# Mutating a minibinder against a NifU-family FeS assembly protein

The binder covers a largely helical surface of its target, a NifU-family SUF system FeS assembly protein from Verrucomicrobiota. This surface runs along the target's N-terminal helix and onto neighbouring helices and loops, mixing nonpolar patches with charged side chains.

Target sequence: MSDPLHELYQDIILDHNKRPRHYGRLEGHSLHAEGYNPLCGDKIQVYVKLNQGTLEAVQFEAAACAICKASASMMTEALNGQGLESAEAIAQRVEALLTTDLEVDFEVEGSIAALAGVRKFPARIKCATLPWRTYQAALQGDSRVEAD

Starting binder, a 70-residue minibinder with two helices: SEEEEELYEEAWELFFDFLDANQEILEALNAAAAAAFDDDDDDGDADAAFDRAYREFRRFLRRFFRRRRR

Co-folded model of the target and the binder:
Amino acid sequence: MSDPLHELYQDIILDHNKRPRHYGRLEGHSLHAEGYNPLCGDKIQVYVKLNQGTLEAVQFEAAACAICKASASMMTEALNGQGLESAEAIAQRVEALLTTDLEVDFEVEGSIAALAGVRKFPARIKCATLPWRTYQAALQGDSRVEAD
Amino acid sequence: SEEEEELYEEAWELFFDFLDANQEILEALNAAAAAAFDDDDDDGDADAAFDRAYREFRRFLRRFFRRRRR
Repeated sequence: MSDPLHELYQDIILDHNKRPRHYGRLEGHSLHAEGYNPLCGDKIQVYVKLNQGTLEAVQFEAAACAICKASASMMTEALNGQGLESAEAIAQRVEALLTTDLEVDFEVEGSIAALAGVRKFPARIKCATLPWRTYQAALQGDSRVEAD
Repeated sequence: SEEEEELYEEAWELFFDFLDANQEILEALNAAAAAAFDDDDDDGDADAAFDRAYREFRRFLRRFFRRRRR
């Protein structure tokens, strides 16, 4: 029998691929960026609508691998409705989750905890971080970012 | 353990392979989601086929772990 936690994480990733949250172009967006991973060809668009420091809407479109799409879906789910400081704190925590051996607590992180499953796969880590870096680029006024 | 970690890594790679192999079905479901207010009545066959494929994948993984944990 596989570890129930790994199975749960895989089920969550699958769900976000089947039913991505906040998917599509956002009419009337105030900020936008394109993220691109030259190694695998992943391409994502992130659209942001700000209203007085609150993320009124965050949406995405992607022609990308399943990990990038699931991560983007989780991102829009987590960021919608947040203030900019809270959103930045969330983005920094996700970066730490993906790039370190940080203890992951599903009750704290929710669906984002499932991304910890990619930690041992360097190419997939770049797929998972690309949506978040694209969001940050949009907020900084950059129209494009590449995975590093 | 190191051996146990390698088993989980292999299982995750197989999961990534499953997702990659089913990209066309997932893209069709994503297009339906992008419609925002669409009824999802007519995507039932694709959804059911994908769920069946995933259940078979889960059965495969359980056998994979049984063979490797002995």

All structures and binding effects here are model predictions, and experiments might show otherwise. Each step mutated the current lead, meaning the best design up to that point.

Step 1. Y8Q and A34I changed the binder's first helix, where Tyr8 lay against target Asp3 and His6, and Ala34 against target Tyr23. Predicted affinity increased, and this variant became the current lead. Gln8 kept the His6 contact, Ile34 stayed on Tyr23, and binder Gln23 gained a hydrogen bond to the backbone of target Ala64. Isoleucine may cover the tyrosine ring better, but neither mutation was tested alone.

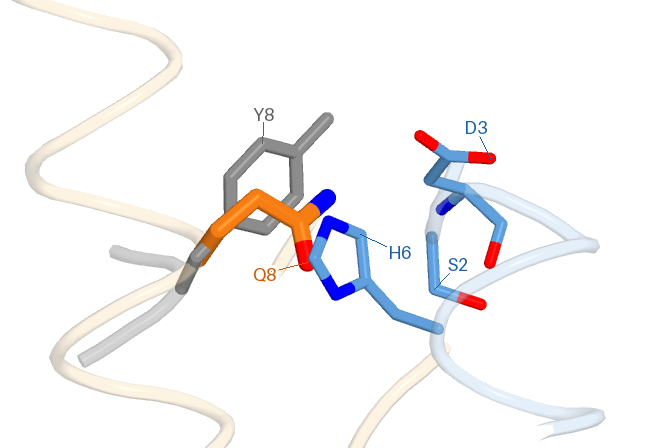
Y8Q, with the old side chain in gray, the new one in orange, and target Ser2, Asp3 and His6 in blue. The close-ups each come from a single predicted structure, whose polar contacts are dashed; the text counts only contacts that most of the models share.

Step 2. L26Q replaced a first-helix leucine that grazed target Leu14 and Lys18. The mutation impaired modelled binding and was dropped. Gln26 found no lasting partner, and although some contacts formed elsewhere, those with target Pro20 and Tyr23 disappeared. A polar residue here may have shifted how the helix sat.

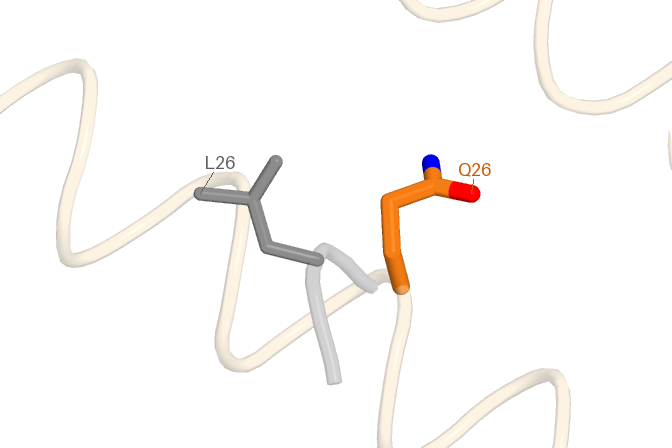
L26Q, with the old binder laid onto the new pose and no target residue close enough to draw.

Step 3. F15T removed a first-helix ring that rested on target Gln10 and Ile13. The target was predicted to find this binder a far looser partner, so the current lead stood. Thr15 hydrogen-bonded to Gln10 but no longer reached Ile13. The polar contact probably could not replace the ring's broad nonpolar cover.

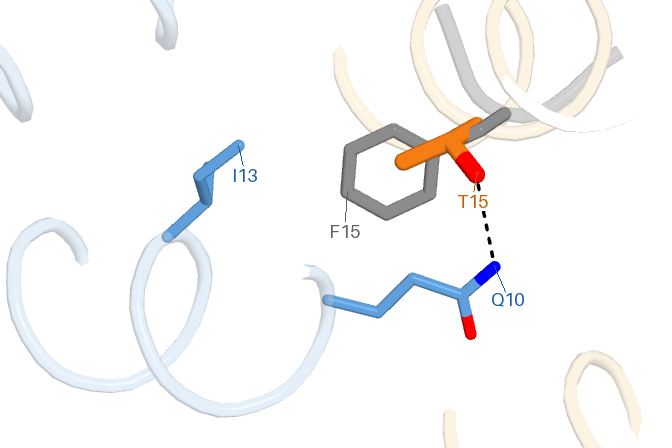
F15T beside target Gln10 and Ile13.

Step 4. R58A and R69E altered the second helix. Binder Arg58 had formed a salt bridge with target Glu7 and a hydrogen bond with Gln10, while binder Arg69 brushed target Met1. Computed affinity fell sharply, and the pair was discarded. Ala58 made no stable contact, and Glu69 hydrogen-bonded to the backbone of target Met1 and Ser2. Losing Arg58's interactions is a plausible cause, though R69E may have contributed.

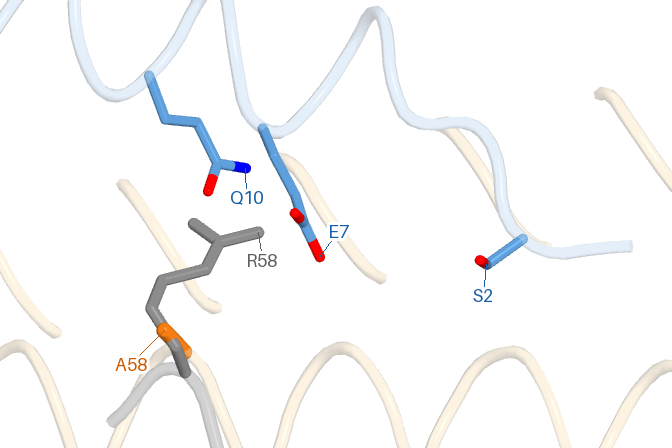
R58A with target Ser2, Glu7 and Gln10.

Step 5. G44I changed a glycine in the binder's loop that had no regular contact with the target. The mutation barely moved predicted binding and was not kept. Ile44 also stayed clear of the target, which probably explains the indifference.

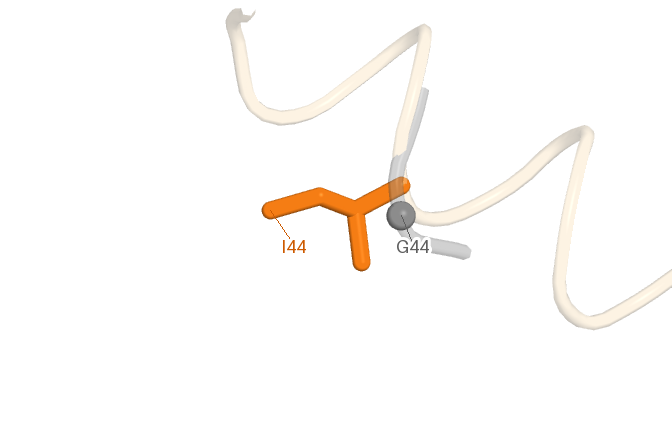
G44I, with no target residue near enough to draw.

Step 6. F50E put a carboxylate where a second-helix ring had leaned on target Leu14 and Lys18. The modelled binder became a looser partner and was set aside. Glu50 still touched both residues, but formed no salt bridge with the lysine. Leucine and the hydrocarbon stem of lysine likely suit a nonpolar neighbour better.

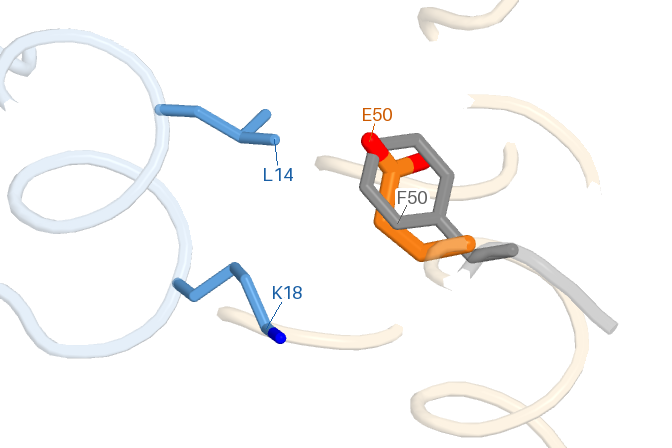
F50E beside target Leu14 and Lys18.

Step 7. F50N replaced the same ring, while L61A shortened a second-helix leucine that skimmed target Gln10. Predicted affinity decreased greatly, and neither was retained. Asn50 held Lys18 but lost Leu14, Ala61 had no partner, and contacts with target Ser2, Pro20 and Ala64 vanished. Poorer cover of Leu14 would fit step 6, although L61A's share is unknown.

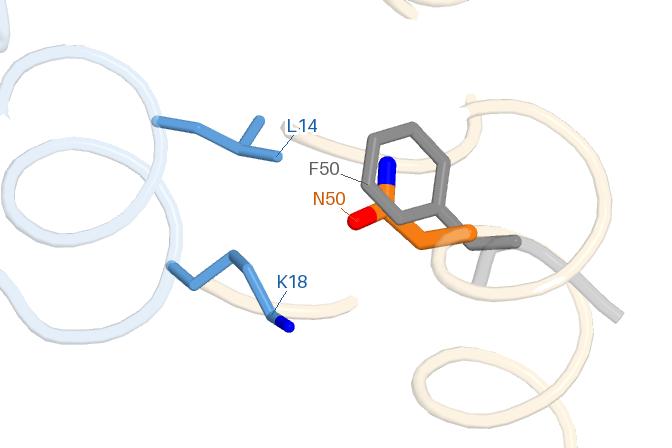
F50N beside target Leu14 and Lys18.

Step 8. D20Y and R58Q replaced first-helix Asp20, salt-bridged to target Arg124, and second-helix Arg58, the partner of target Glu7 and Gln10. Together they severely impaired computed binding and were dropped. Tyr20 made no lasting contact, while Gln58 hydrogen-bonded to target Glu7 and Asp11. Neutral hydrogen bonds apparently did not make up for the lost charge pairs, though the cost cannot be divided between the mutations.

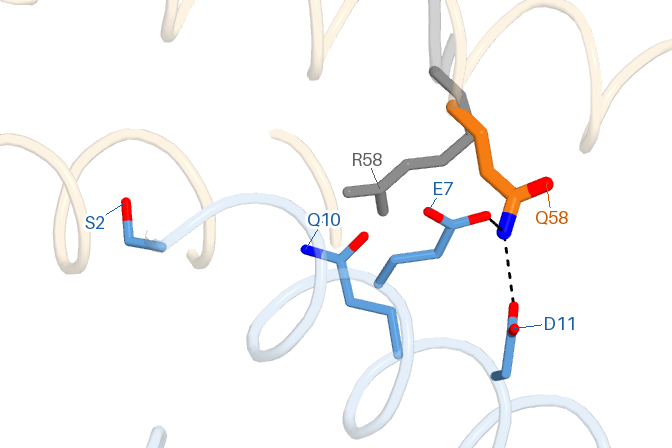
R58Q with target Ser2, Glu7, Gln10 and Asp11.

Step 9. F15E placed a charge where binder Phe15 covered target Gln10 and Ile13. The prediction was a far looser partner, leaving the current lead in place. The variant could not be positioned reliably, so its contacts are unknown. Taken with F15T, the result suggests that this site needs a sizeable hydrophobic side chain.

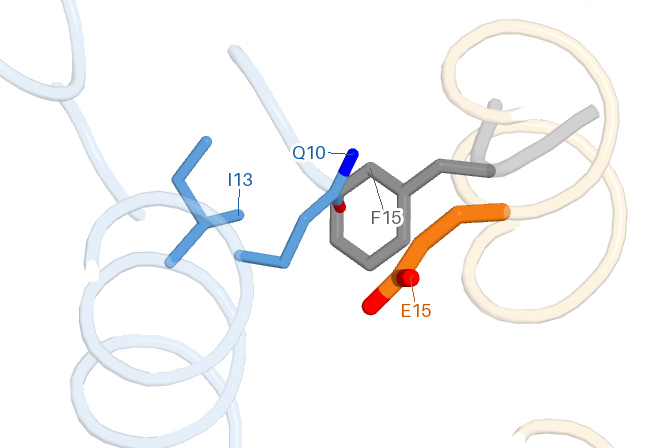
F15E with target Gln10 and Ile13.

Step 10. N30A trimmed a first-helix asparagine that sat against target Pro20. Predicted affinity increased, and the variant became the current lead. Ala30 kept that contact, and binder Ile34 now reached Pro20 too. Alanine favors helices and is small and nonpolar, which may have let this stretch settle against the target's loop.

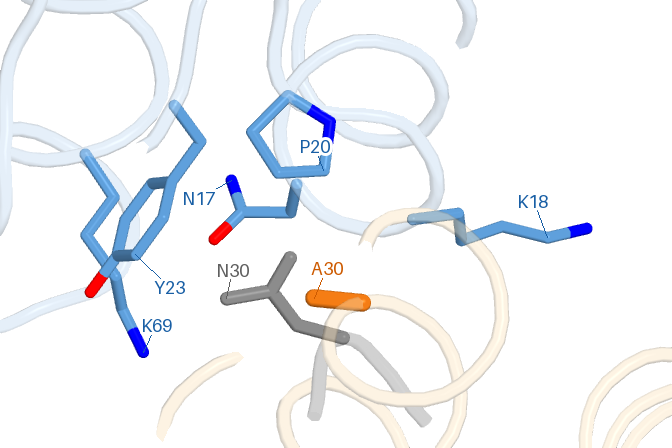
N30A among target Asn17, Lys18, Pro20, Tyr23 and Lys69.

Step 11. W12H exchanged a first-helix tryptophan that hydrogen-bonded to target His6 and nestled among Tyr9, Gln10, Ile13, Gly117 and Phe121. The mutation greatly weakened modelled binding and was rejected. No trustworthy arrangement of the complex emerged. The smaller, more polar histidine presumably could not fill the space that the indole had occupied.

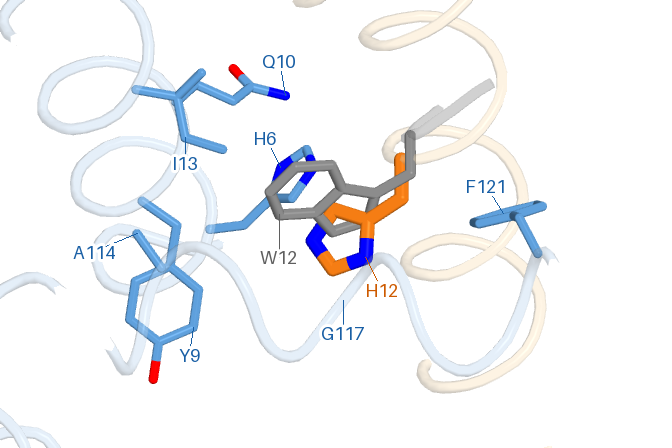
W12H with target His6, Tyr9, Gln10, Ile13, Ala114, Gly117 and Phe121.

Step 12. L19M and L61I changed binder Leu19, which lay on target Leu14 and Ala66, and binder Leu61, which only just reached target Gln10. The target was predicted to find this an essentially unchanged partner, and the current lead stayed. Met19 added target Asn17 to its contacts, Ile61 had no steady partner, and binder Phe15 lost touch with Leu14. Small gains and losses may have cancelled.

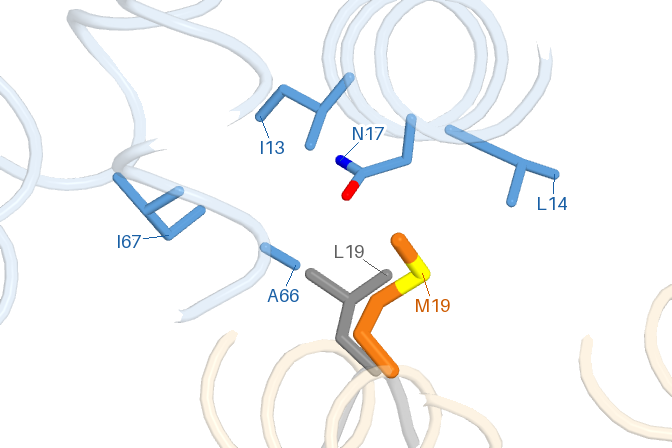
L19M among target Ile13, Leu14, Asn17, Ala66 and Ile67.

Step 13. L19A shortened the same Leu19, and D47Y replaced a second-helix aspartate salt-bridged to target Lys18. Computed affinity roughly matched that of the current lead, which was retained. Ala19 only grazed target Ala66, while Tyr47 lay along target Lys18 and Arg19. Either the new packing offset the losses, or neither original residue contributed much.

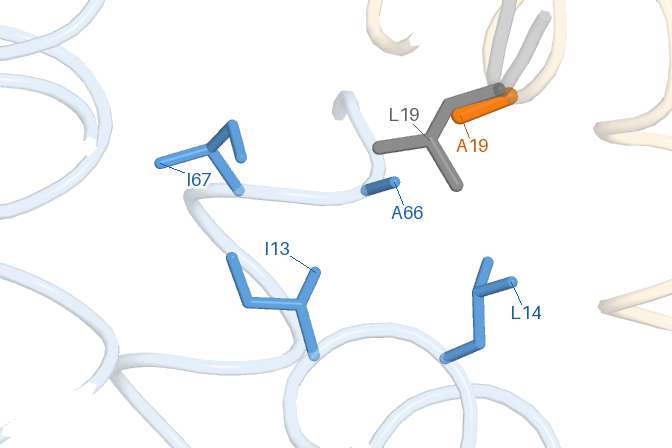
L19A among target Ile13, Leu14, Ala66 and Ile67.

Step 14. W12L returned to the binder tryptophan that spanned from the target's N-terminal helix to Gly117 and Phe121. It impaired predicted binding and was not kept. Leu12 still met Gly117 and Phe121, but lost the His6 hydrogen bond and the contacts with target Tyr9, Gln10 and Ile13. Hydrophobicity alone seems insufficient without the indole's reach and hydrogen-bond donor.

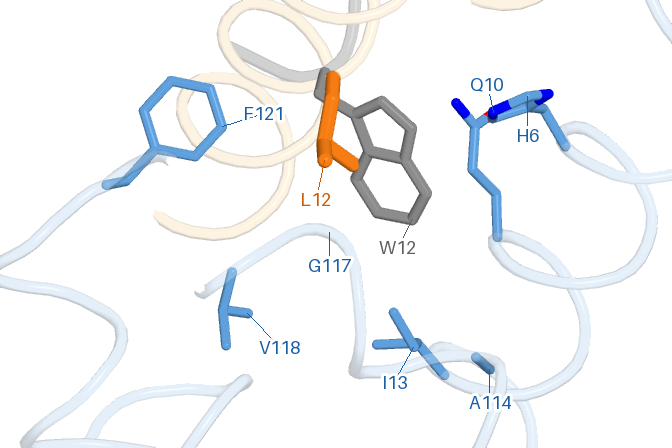
W12L with target His6, Gln10, Ile13, Ala114, Gly117, Val118 and Phe121.

Step 15. E9A removed a first-helix glutamate that formed a salt bridge with target Lys120. The modelled binder was about as tight a partner as before, and the mutation was left behind. Ala9 made only glancing contact with target Lys120 and Phe121. The bridge may have been worth little, as is common when water competes for the charges.

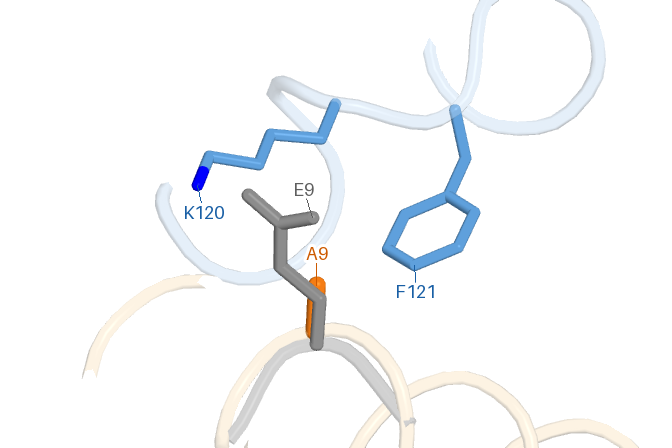
E9A beside target Lys120 and Phe121.

Step 16. E13Y replaced a first-helix glutamate resting against target Phe121. Predicted affinity stayed about level, so the current lead stood. Tyr13 touched the same residue and nothing new, suggesting that an extra aromatic ring offered little here.

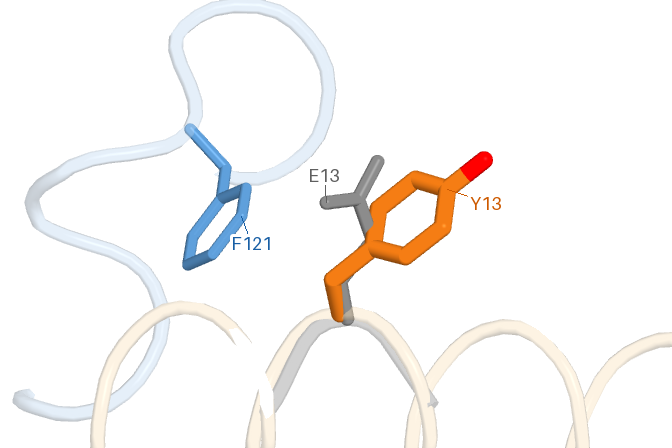
E13Y beside target Phe121.

Step 17. Q23A and L29I altered the first helix, where Gln23 hydrogen-bonded to the backbone of target Ala64 and Leu29 touched target Lys18. The pair hardly moved computed binding and was not adopted. Ala23 lost the hydrogen bond, while Ile29 kept the lysine contact. That bond appears dispensable, unless L29I compensated for it.

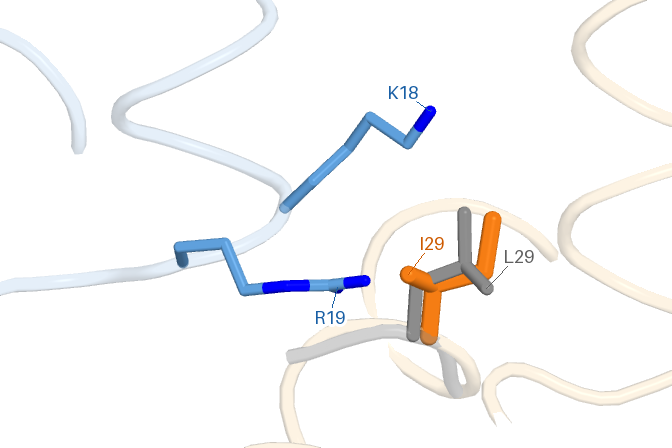
L29I beside target Lys18 and Arg19.

Step 18. L29I, again next to target Lys18, came with F65K, which replaced a second-helix ring lying on target Met1. The target was predicted to find this binder a tighter partner, and it became the current lead. Ile29 stayed on Lys18, while binder Lys65 and Arg69 formed salt bridges with target Asp3. Binder Gln8 also hydrogen-bonded to Asp3, although binder Glu4 brought a like charge close. This polar network plausibly explains the gain, but F65K was never tested alone.

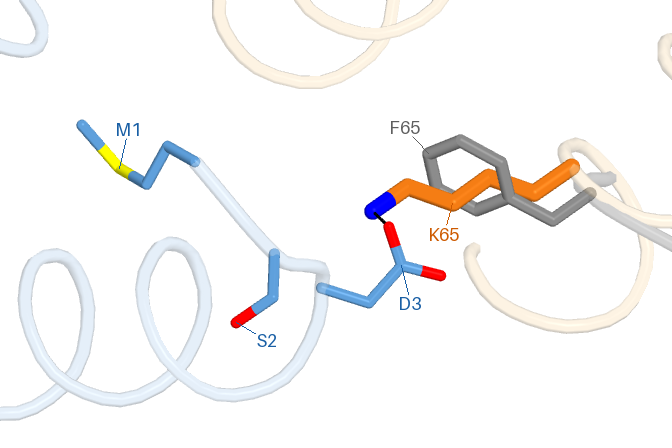
F65K with target Met1, Ser2 and Asp3.

The design from step 18 was the best overall. It carried Y8Q, L29I, N30A, A34I and F65K, had a confidently modelled interface, and was predicted to bind far better than the starting binder.

Final sequence: SEEEEELQEEAWELFFDFLDANQEILEAIAAAAIAAFDDDDDDGDADAAFDRAYREFRRFLRRFKRRRRR

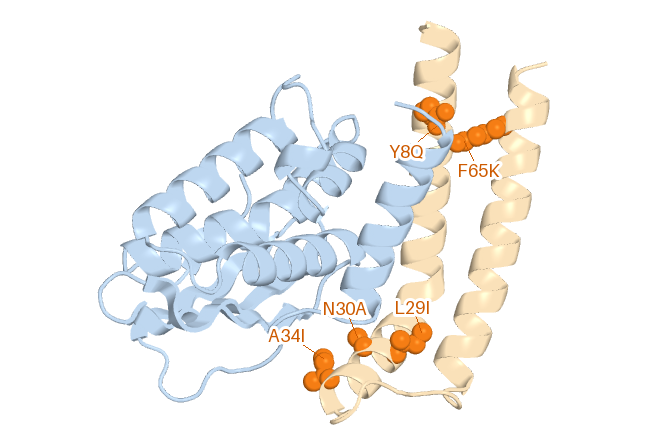
The whole final complex, with the target in pale blue, the binder in pale orange, and side chains that differ from the start as orange spheres.

For this target, the predictions favor an interface built on large aromatic side chains: binder Trp12 between target Ile13 and Phe121, binder Phe15 over target Gln10 and Ile13, and binder Phe50 on target Leu14 and Lys18. Binder Phe16 and Tyr54 also contacted the target but were never varied. Further along the first helix, the predictions favor nonpolar residues, with leucine at binder position 26 and a small alanine at 30, facing target Pro20.

Paired mutations give less certain support for binder Ile34 on target Tyr23, and for complementary charges: binder Arg58 with target Glu7, binder Asp20 with target Arg124, and binder Lys65 and Arg69 with target Asp3. Binder positions 9, 13, 19, 23, 44 and 47 tolerated the substitutions tried. The predictions argue against removing Arg58 and, most clearly, against placing smaller or polar side chains at binder positions 12, 15 and 50.